Reading a minibinder interface, mutation by mutation

The target, a Kiloniella solute-binding protein family 3/N-terminal domain-containing protein: MPGIFCIVWFCSAFARIVTAEERFSLSGNYVFAIGAEDYPPYEFIENGELTGFHIELIQAVAQKNNLIITFERYPFKRAQQMLRTGKIDAFTYYGWTAEREKDTRYLFGNILHIAKIVYVVPKSRENEIAFTGNLELLRDYRIVTQAGFSYGYEFDNADYLKKYAAPTLNGLKDLLLNGRGDLGIVYLSDFYSAYKDTDILDKFTIIDPPVLERPMYIGFSKKAEKDNISVFFAEKMLEFKATEAYEALYNKYFPTD

The starting design, a 91-residue minibinder: MSDFMRRSVKAFRKAVKKTRKRGGSRRKQKKELVKEFIKIRRELYDDLEDRDRDRDDDDDDDDDDDSDDEADREEEQEYEQFFLLFRQFLR

Predicted starting complex, target first:
Amino acid sequence: MPGIFCIVWFCSAFARIVTAEERFSLSGNYVFAIGAEDYPPYEFIENGELTGFHIELIQAVAQKNNLIITFERYPFKRAQQMLRTGKIDAFTYYGWTAEREKDTRYLFGNILHIAKIVYVVPKSRENEIAFTGNLELLRDYRIVTQAGFSYGYEFDNADYLKKYAAPTLNGLKDLLLNGRGDLGIVYLSDFYSAYKDTDILDKFTIIDPPVLERPMYIGFSKKAEKDNISVFFAEKMLEFKATEAYEALYNKYFPTD
Amino acid sequence: MSDFMRRSVKAFRKAVKKTRKRGGSRRKQKKELVKEFIKIRRELYDDLEDRDRDRDDDDDDDDDDDSDDEADREEEQEYEQFFLLFRQFLR
């Protein structure tokens, strides 16, 4: 009866575990987009090579499971269009929205990390602005954002706010220190990693509690989906996160967490 | 949040509860949690994938009523509690 069980299982349970022989014989080649900008410690160029926590994590999972991942850099909006049209298999460091979910599959196993989004303010102005959780109290302030970033539904749709997009995190920092913006909204890890070994971090107050905690995914294109890769990758990510190898990788990048 | 994500949140919470009843070290609980979550999620994903093929993505419940604000707040609280637990175990 093994042949009948295998046939039924294959036909009706395609989303289940692929056998070792099928994985080996289905040597997949997948294109993962990354943003055109560097985001240390997650996704950045070091010594001419793409690296970072997200990159090493994805590569460790892929290598252990005989997947070939090709990383390609694209501007954020272009990567979104390529997800929609199936020109790439996935886009990293990608947050969920209801609109994005129309073309992108988000699985909890494909969470790369859970980001904290915070306000930052020049330390000289920390008592000038009341951070109460009521977004409308910020309407008179110039809020510097990073171009193309999402900061959650409420902030993103608060069109009454004076939002000024900076092209880079350094641009955001400079606008605030030069008095051409009143506060910034940033991903906490990006801000810390950029400035922790500089005197710049001391010039800012990071507002607690965070605005939002937000999962950042490998977002898979629904249109490009093949070999059930989104589900397979999610399962292998969860399994890898339970290993000592993952703990070592995490501690390499976040030794004080 | 999509129906698949809502059900995945519930599946994760169930797996946490089941893992905690078994006890053991934090590391043992993490491995058991991953196993339980993958098991429940596979069954949930297979069921919902069949539904996704049968339904178009225009089948939405949000057309029904503007009084869903309370349900939306409760859903957001569950989602936030989920990510606190997720970060505790699976950072």

The binder's three helices face a target site that includes a loop running through Leu107, Phe108 and Gly109, and a helical stretch bearing Val231, Glu235, Leu238 and Glu239. Every structure and change in binding here is computed rather than measured. Each mutant is built on the baseline, the best design so far, and compared with it.

If you tried M5A in the binder, what would you anticipate? Prediction: a large decline in binding. Met5, in helix 1, rests against the target's Trp96 and Phe108. With alanine, no reliable bound arrangement emerges, suggesting that the long, flexible side chain helps seat the binder on these rings.

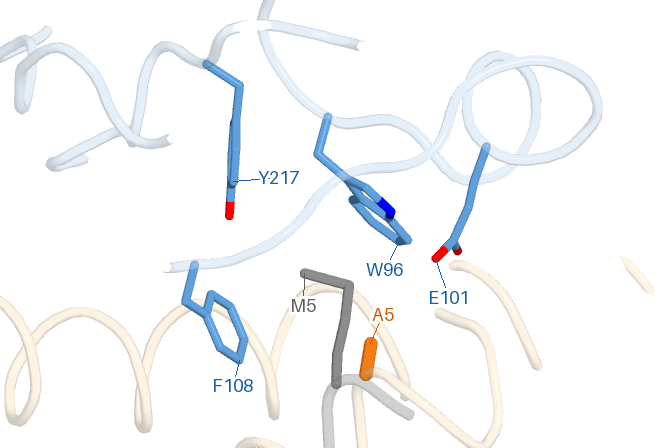
M5A near target Trp96 and Phe108, with the old side chain gray, the new one orange and target residues blue. Only one of the repeated predictions is pictured each time, with dashes for its possible hydrogen bonds; a bond that most other predictions lack is treated as absent in the text.

Is the pair F37L and Y79V harmful or helpful? Prediction: harmful, apparently. In helix 2, Leu37 keeps Phe37's contact with the target's Leu238 but loses Phe108. In helix 3, Val79 meets the target's Trp96, whereas Tyr79 met Phe108. Thinner packing around Phe108 may be the cost, though neither mutation can be blamed individually.

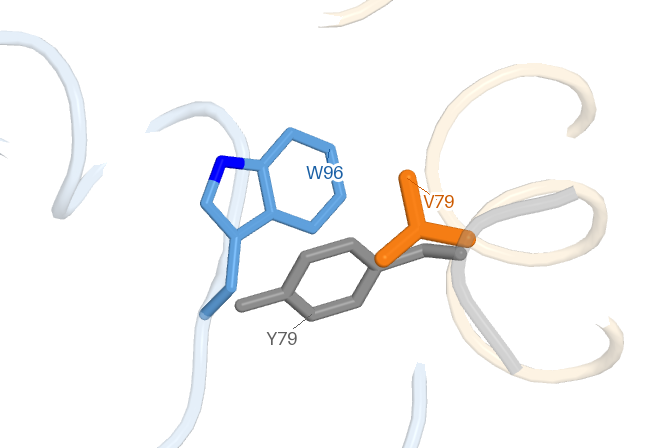
Y79V beside target Trp96, with the old binder laid onto the new pose.

Relative to the baseline, would R41E raise or lower binding? Prediction: raise it greatly, most likely. Arg41, in helix 2, forms a salt bridge with the target's Glu235. Glu41 instead nestles against the target's Leu107 and Phe108 and hydrogen bonds to the backbone of Phe108 and Gly109. A carboxylate suits backbone NH groups, and gripping the loop probably outweighs the lost ion pair. This mutant becomes the baseline.

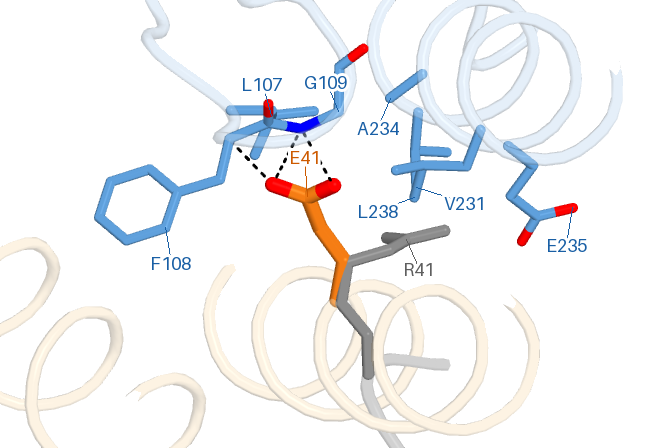
R41E amid target Leu107, Phe108, Gly109 and Glu235.

What would you expect Y45A to do to binding, if anything? Prediction: probably weaken it sharply. In the baseline, Tyr45 of helix 2 lies against the target's Arg105, Asn228 and Val231 and hydrogen bonds to Glu225 and Asn228. Alanine retains only Val231. Tyrosine's broad ring and polar tip seem well matched to this mixed surface.

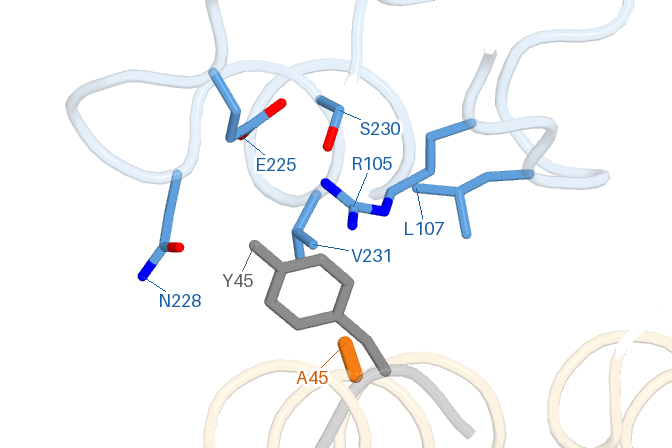
Y45A near target Arg105, Glu225, Asn228 and Val231.

Can you estimate whether M5I, F12L, V34A and I38L together improve, impair or maintain binding? Prediction: they likely impair it severely. In helix 1, Met5 and Phe12 both touch the target's Phe108. In helix 2, Val34 and Ile38 share the target's Leu238. All the replacements are hydrophobic, yet the model cannot place the binder with confidence. Shape may matter as much as greasiness, but the culprit is not isolated.

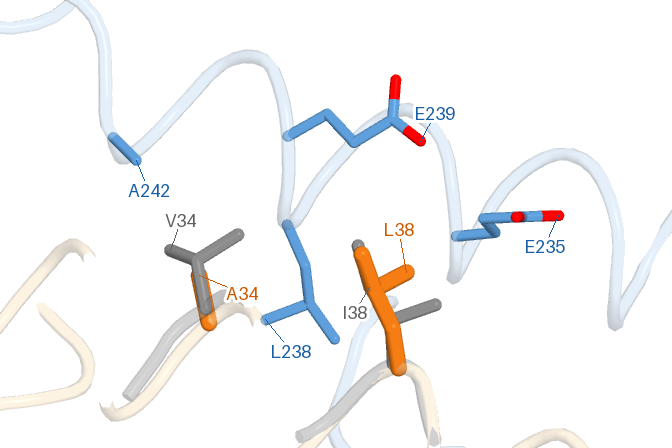
I38L and V34A near target Glu235, Leu238, Glu239 and Ala242.

What would you expect if F4L, E41D, F82Y and R91Y were applied together? Prediction: weaker binding, likely. Asp41 preserves the backbone hydrogen bonds, and Tyr82 in helix 3 still meets the target's Phe108. However, Leu4 in helix 1 lets go of the target's Leu107, and terminal Tyr91 only grazes the target's Tyr250, where Arg91 rested. The binder shifts and its Met5 leaves both of its aromatic partners, which may explain the decline.

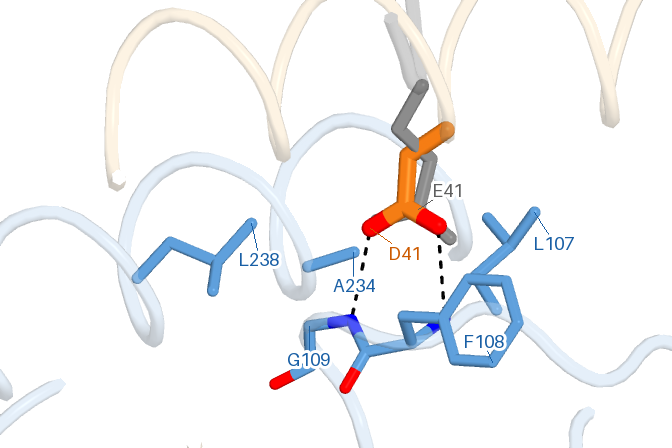
E41D beside target Leu107, Phe108 and Gly109.

If you tried V9L with E76A, what would you anticipate? Prediction: an improvement in binding. Leu9, in helix 1, touches the target's Phe108 as valine did, and Ala76, in helix 3, touches the target's Tyr153 as glutamate did. These unchanged partners leave the gain unexplained, although removing a negative charge near an acid-rich target could help. Both mutations join the baseline.

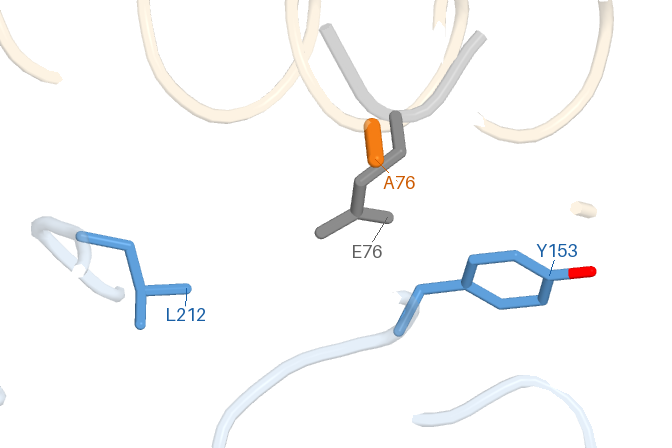
E76A near target Tyr153 and Leu212.

Is I38R harmful or helpful? Prediction: harmful, apparently. Ile38 sits against the target's Glu235 and Leu238. Arginine keeps both and adds a salt bridge to Glu239, so the contacts alone do not explain the result. Perhaps a compact, branched side chain fits here better than a long, charged one that is costly to bury.

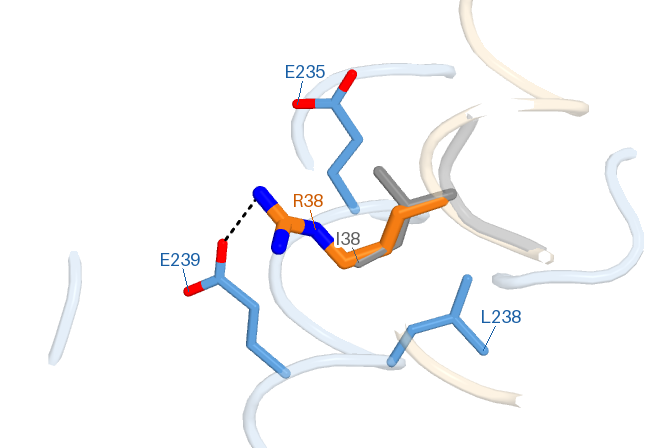
I38R near target Glu235, Leu238 and Glu239.

Would R27E, I38L, Y45N and L84F together raise or lower binding? Prediction: lower it greatly, most likely. In helix 2, Glu27 trades Arg27's salt bridge with the target's Glu244 for a position near the like-charged Glu247. Asn45 retains only the target's Val231, while Leu38 and helix 3's Phe84 keep their predecessors' partners. The losses at position 45 echo Y45A, though charge repulsion may also contribute.

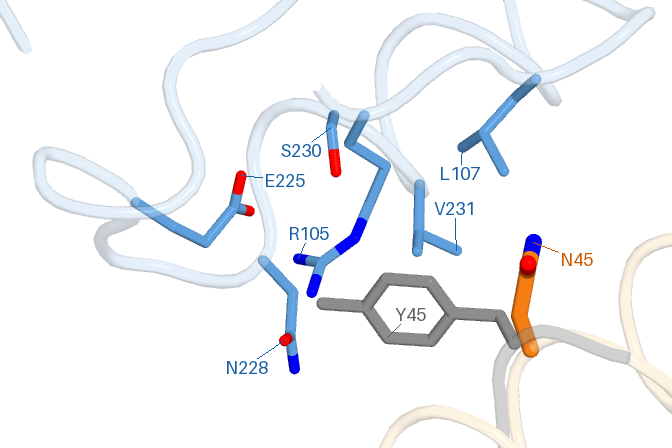
Y45N near target Arg105, Glu225, Asn228 and Val231.

What would you expect R27K, I38F, E41Y and R42I to do to binding? Prediction: probably weaken it sharply. Lys27 preserves the salt bridge to the target's Glu244, but elsewhere in helix 2, Phe38 loses the target's Leu238, Tyr41 forfeits the backbone hydrogen bonds, and Ile42 cannot replace Arg42's salt bridge to the target's Glu235. Any of these losses could matter.

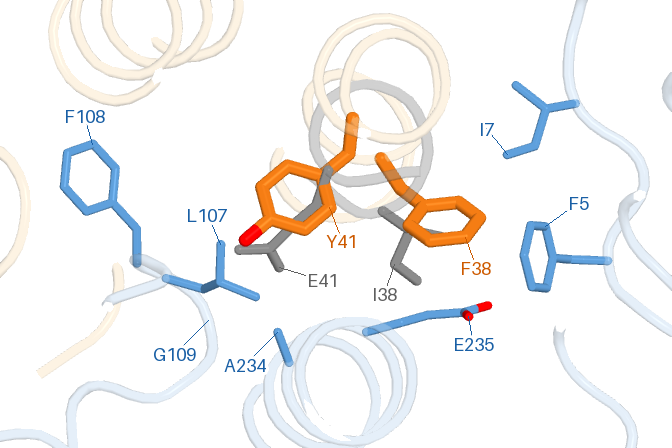
E41Y and I38F near target Leu107, Phe108, Gly109 and Glu235, with the old binder laid onto the new pose.

Does E41N improve, impair or maintain binding? Prediction: it likely impairs it. Asn41 makes neither of Glu41's backbone hydrogen bonds and merely brushes the target's Leu107, Val231, Ala234 and Glu235. Aspartate, similar in size, did make those bonds, so the loop appears to prefer a carboxylate to a neutral amide.

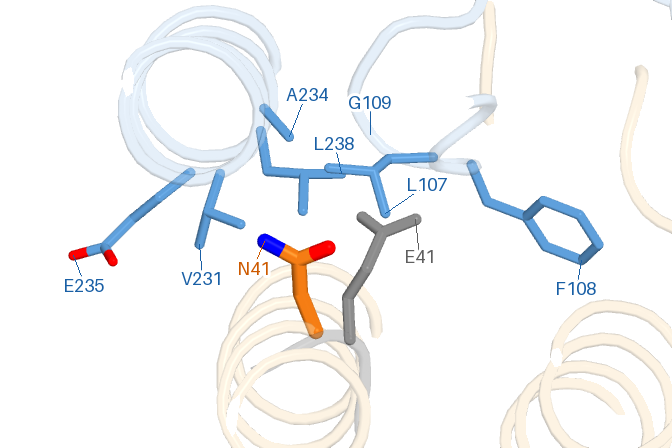
E41N amid target Leu107, Phe108, Gly109 and Glu235.

What would you expect from applying F4A, Y79R, F82I and F86M together? Prediction: stronger binding, probably. In the baseline, Tyr79 touches the target's Trp96 and Pro215. Arg79 lies against Trp96 and Phe108, forms a salt bridge with Glu101 and hydrogen bonds to the backbone of Tyr106. Further along helix 3, Ile82 stays on the target's Phe108 and Met86 moves there from Ile111, while helix 1's Ala4 gives up Leu107. Arginine suits aromatic rings beside an acid, making it a plausible contributor, but its effect is not isolated. All four mutations enter the baseline.

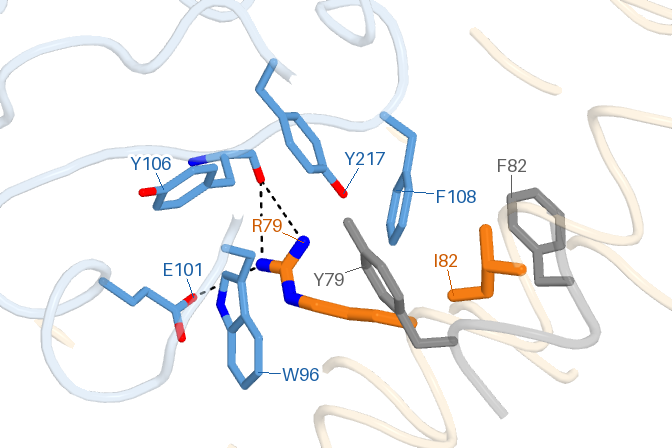
Y79R and F82I near target Trp96, Glu101, Tyr106 and Phe108, with the old binder laid onto the new pose.

If you tried R73L, what would you anticipate? Prediction: essentially no change in binding. Arginine and leucine at this helix 3 position both lean on the target's Tyr153, suggesting that the contact does not depend on charge. The baseline keeps Arg73.

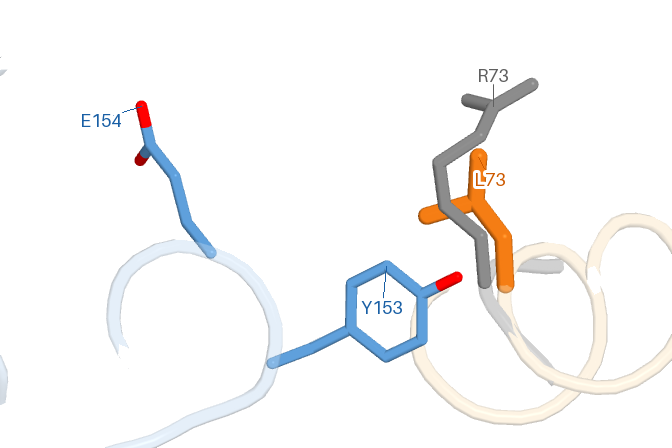
R73L near target Tyr153 and Glu154.

Is the pair E41D and E80R harmful or helpful? Prediction: harmful, apparently. Asp41 again makes the same loop contacts as glutamate, and position 80, in helix 3, hardly reaches the target with either side chain. Elsewhere, the binder's Met5 loses the target's Phe108, and its Tyr45 loses the hydrogen bond to Glu225. The shorter aspartate may pull the binder out of alignment, but it is never tried alone.

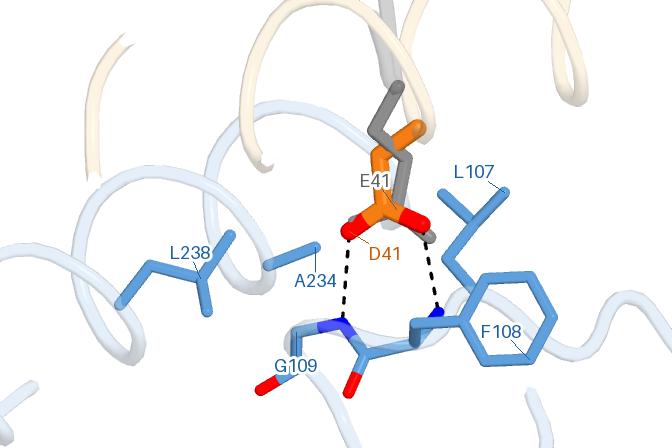
E41D against target Leu107, Phe108 and Gly109.

The best design carries F4A, V9L, R41E, E76A, Y79R, F82I and F86M. It has a confidently modelled interface and is predicted to bind far better than the start.

Its sequence: MSDAMRRSLKAFRKAVKKTRKRGGSRRKQKKELVKEFIKIERELYDDLEDRDRDRDDDDDDDDDDDSDDEADREEAQEREQIFLLMRQFLR

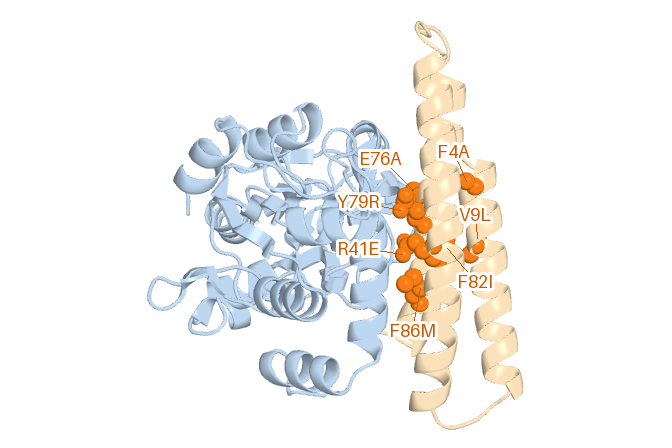
The final complex, with the target pale blue, the binder pale orange and side chains that differ from the start as orange spheres.

What does this target want? The predictions most clearly favor three binder residues: Glu41, offering a carboxylate to the backbone of the target's Phe108 and Gly109; Tyr45, combining ring packing with hydrogen bonds to the target's Glu225 and Asn228; and Met5, reaching Phe108 with a long nonpolar side chain. The best design also surrounds Phe108 with its Leu44, Ile82 and Met86, and covers the target's Leu238 with Val34 and Ile38. With less direct evidence, the predictions favor Arg79 by the target's Trp96 and Glu101, and positive binder residues at 30, 42, 87 and 91 facing target glutamates. Position 73 accepts arginine or leucine.

The predictions disfavor shrinking binder position 5 or 45, putting arginine at 38, and replacing Glu41 with arginine or asparagine; aspartate and tyrosine there appear only in mutants predicted to bind less well. A new salt bridge is not enough reason to keep a mutation, since fit against the target's loop and hydrophobic surface appears to matter more.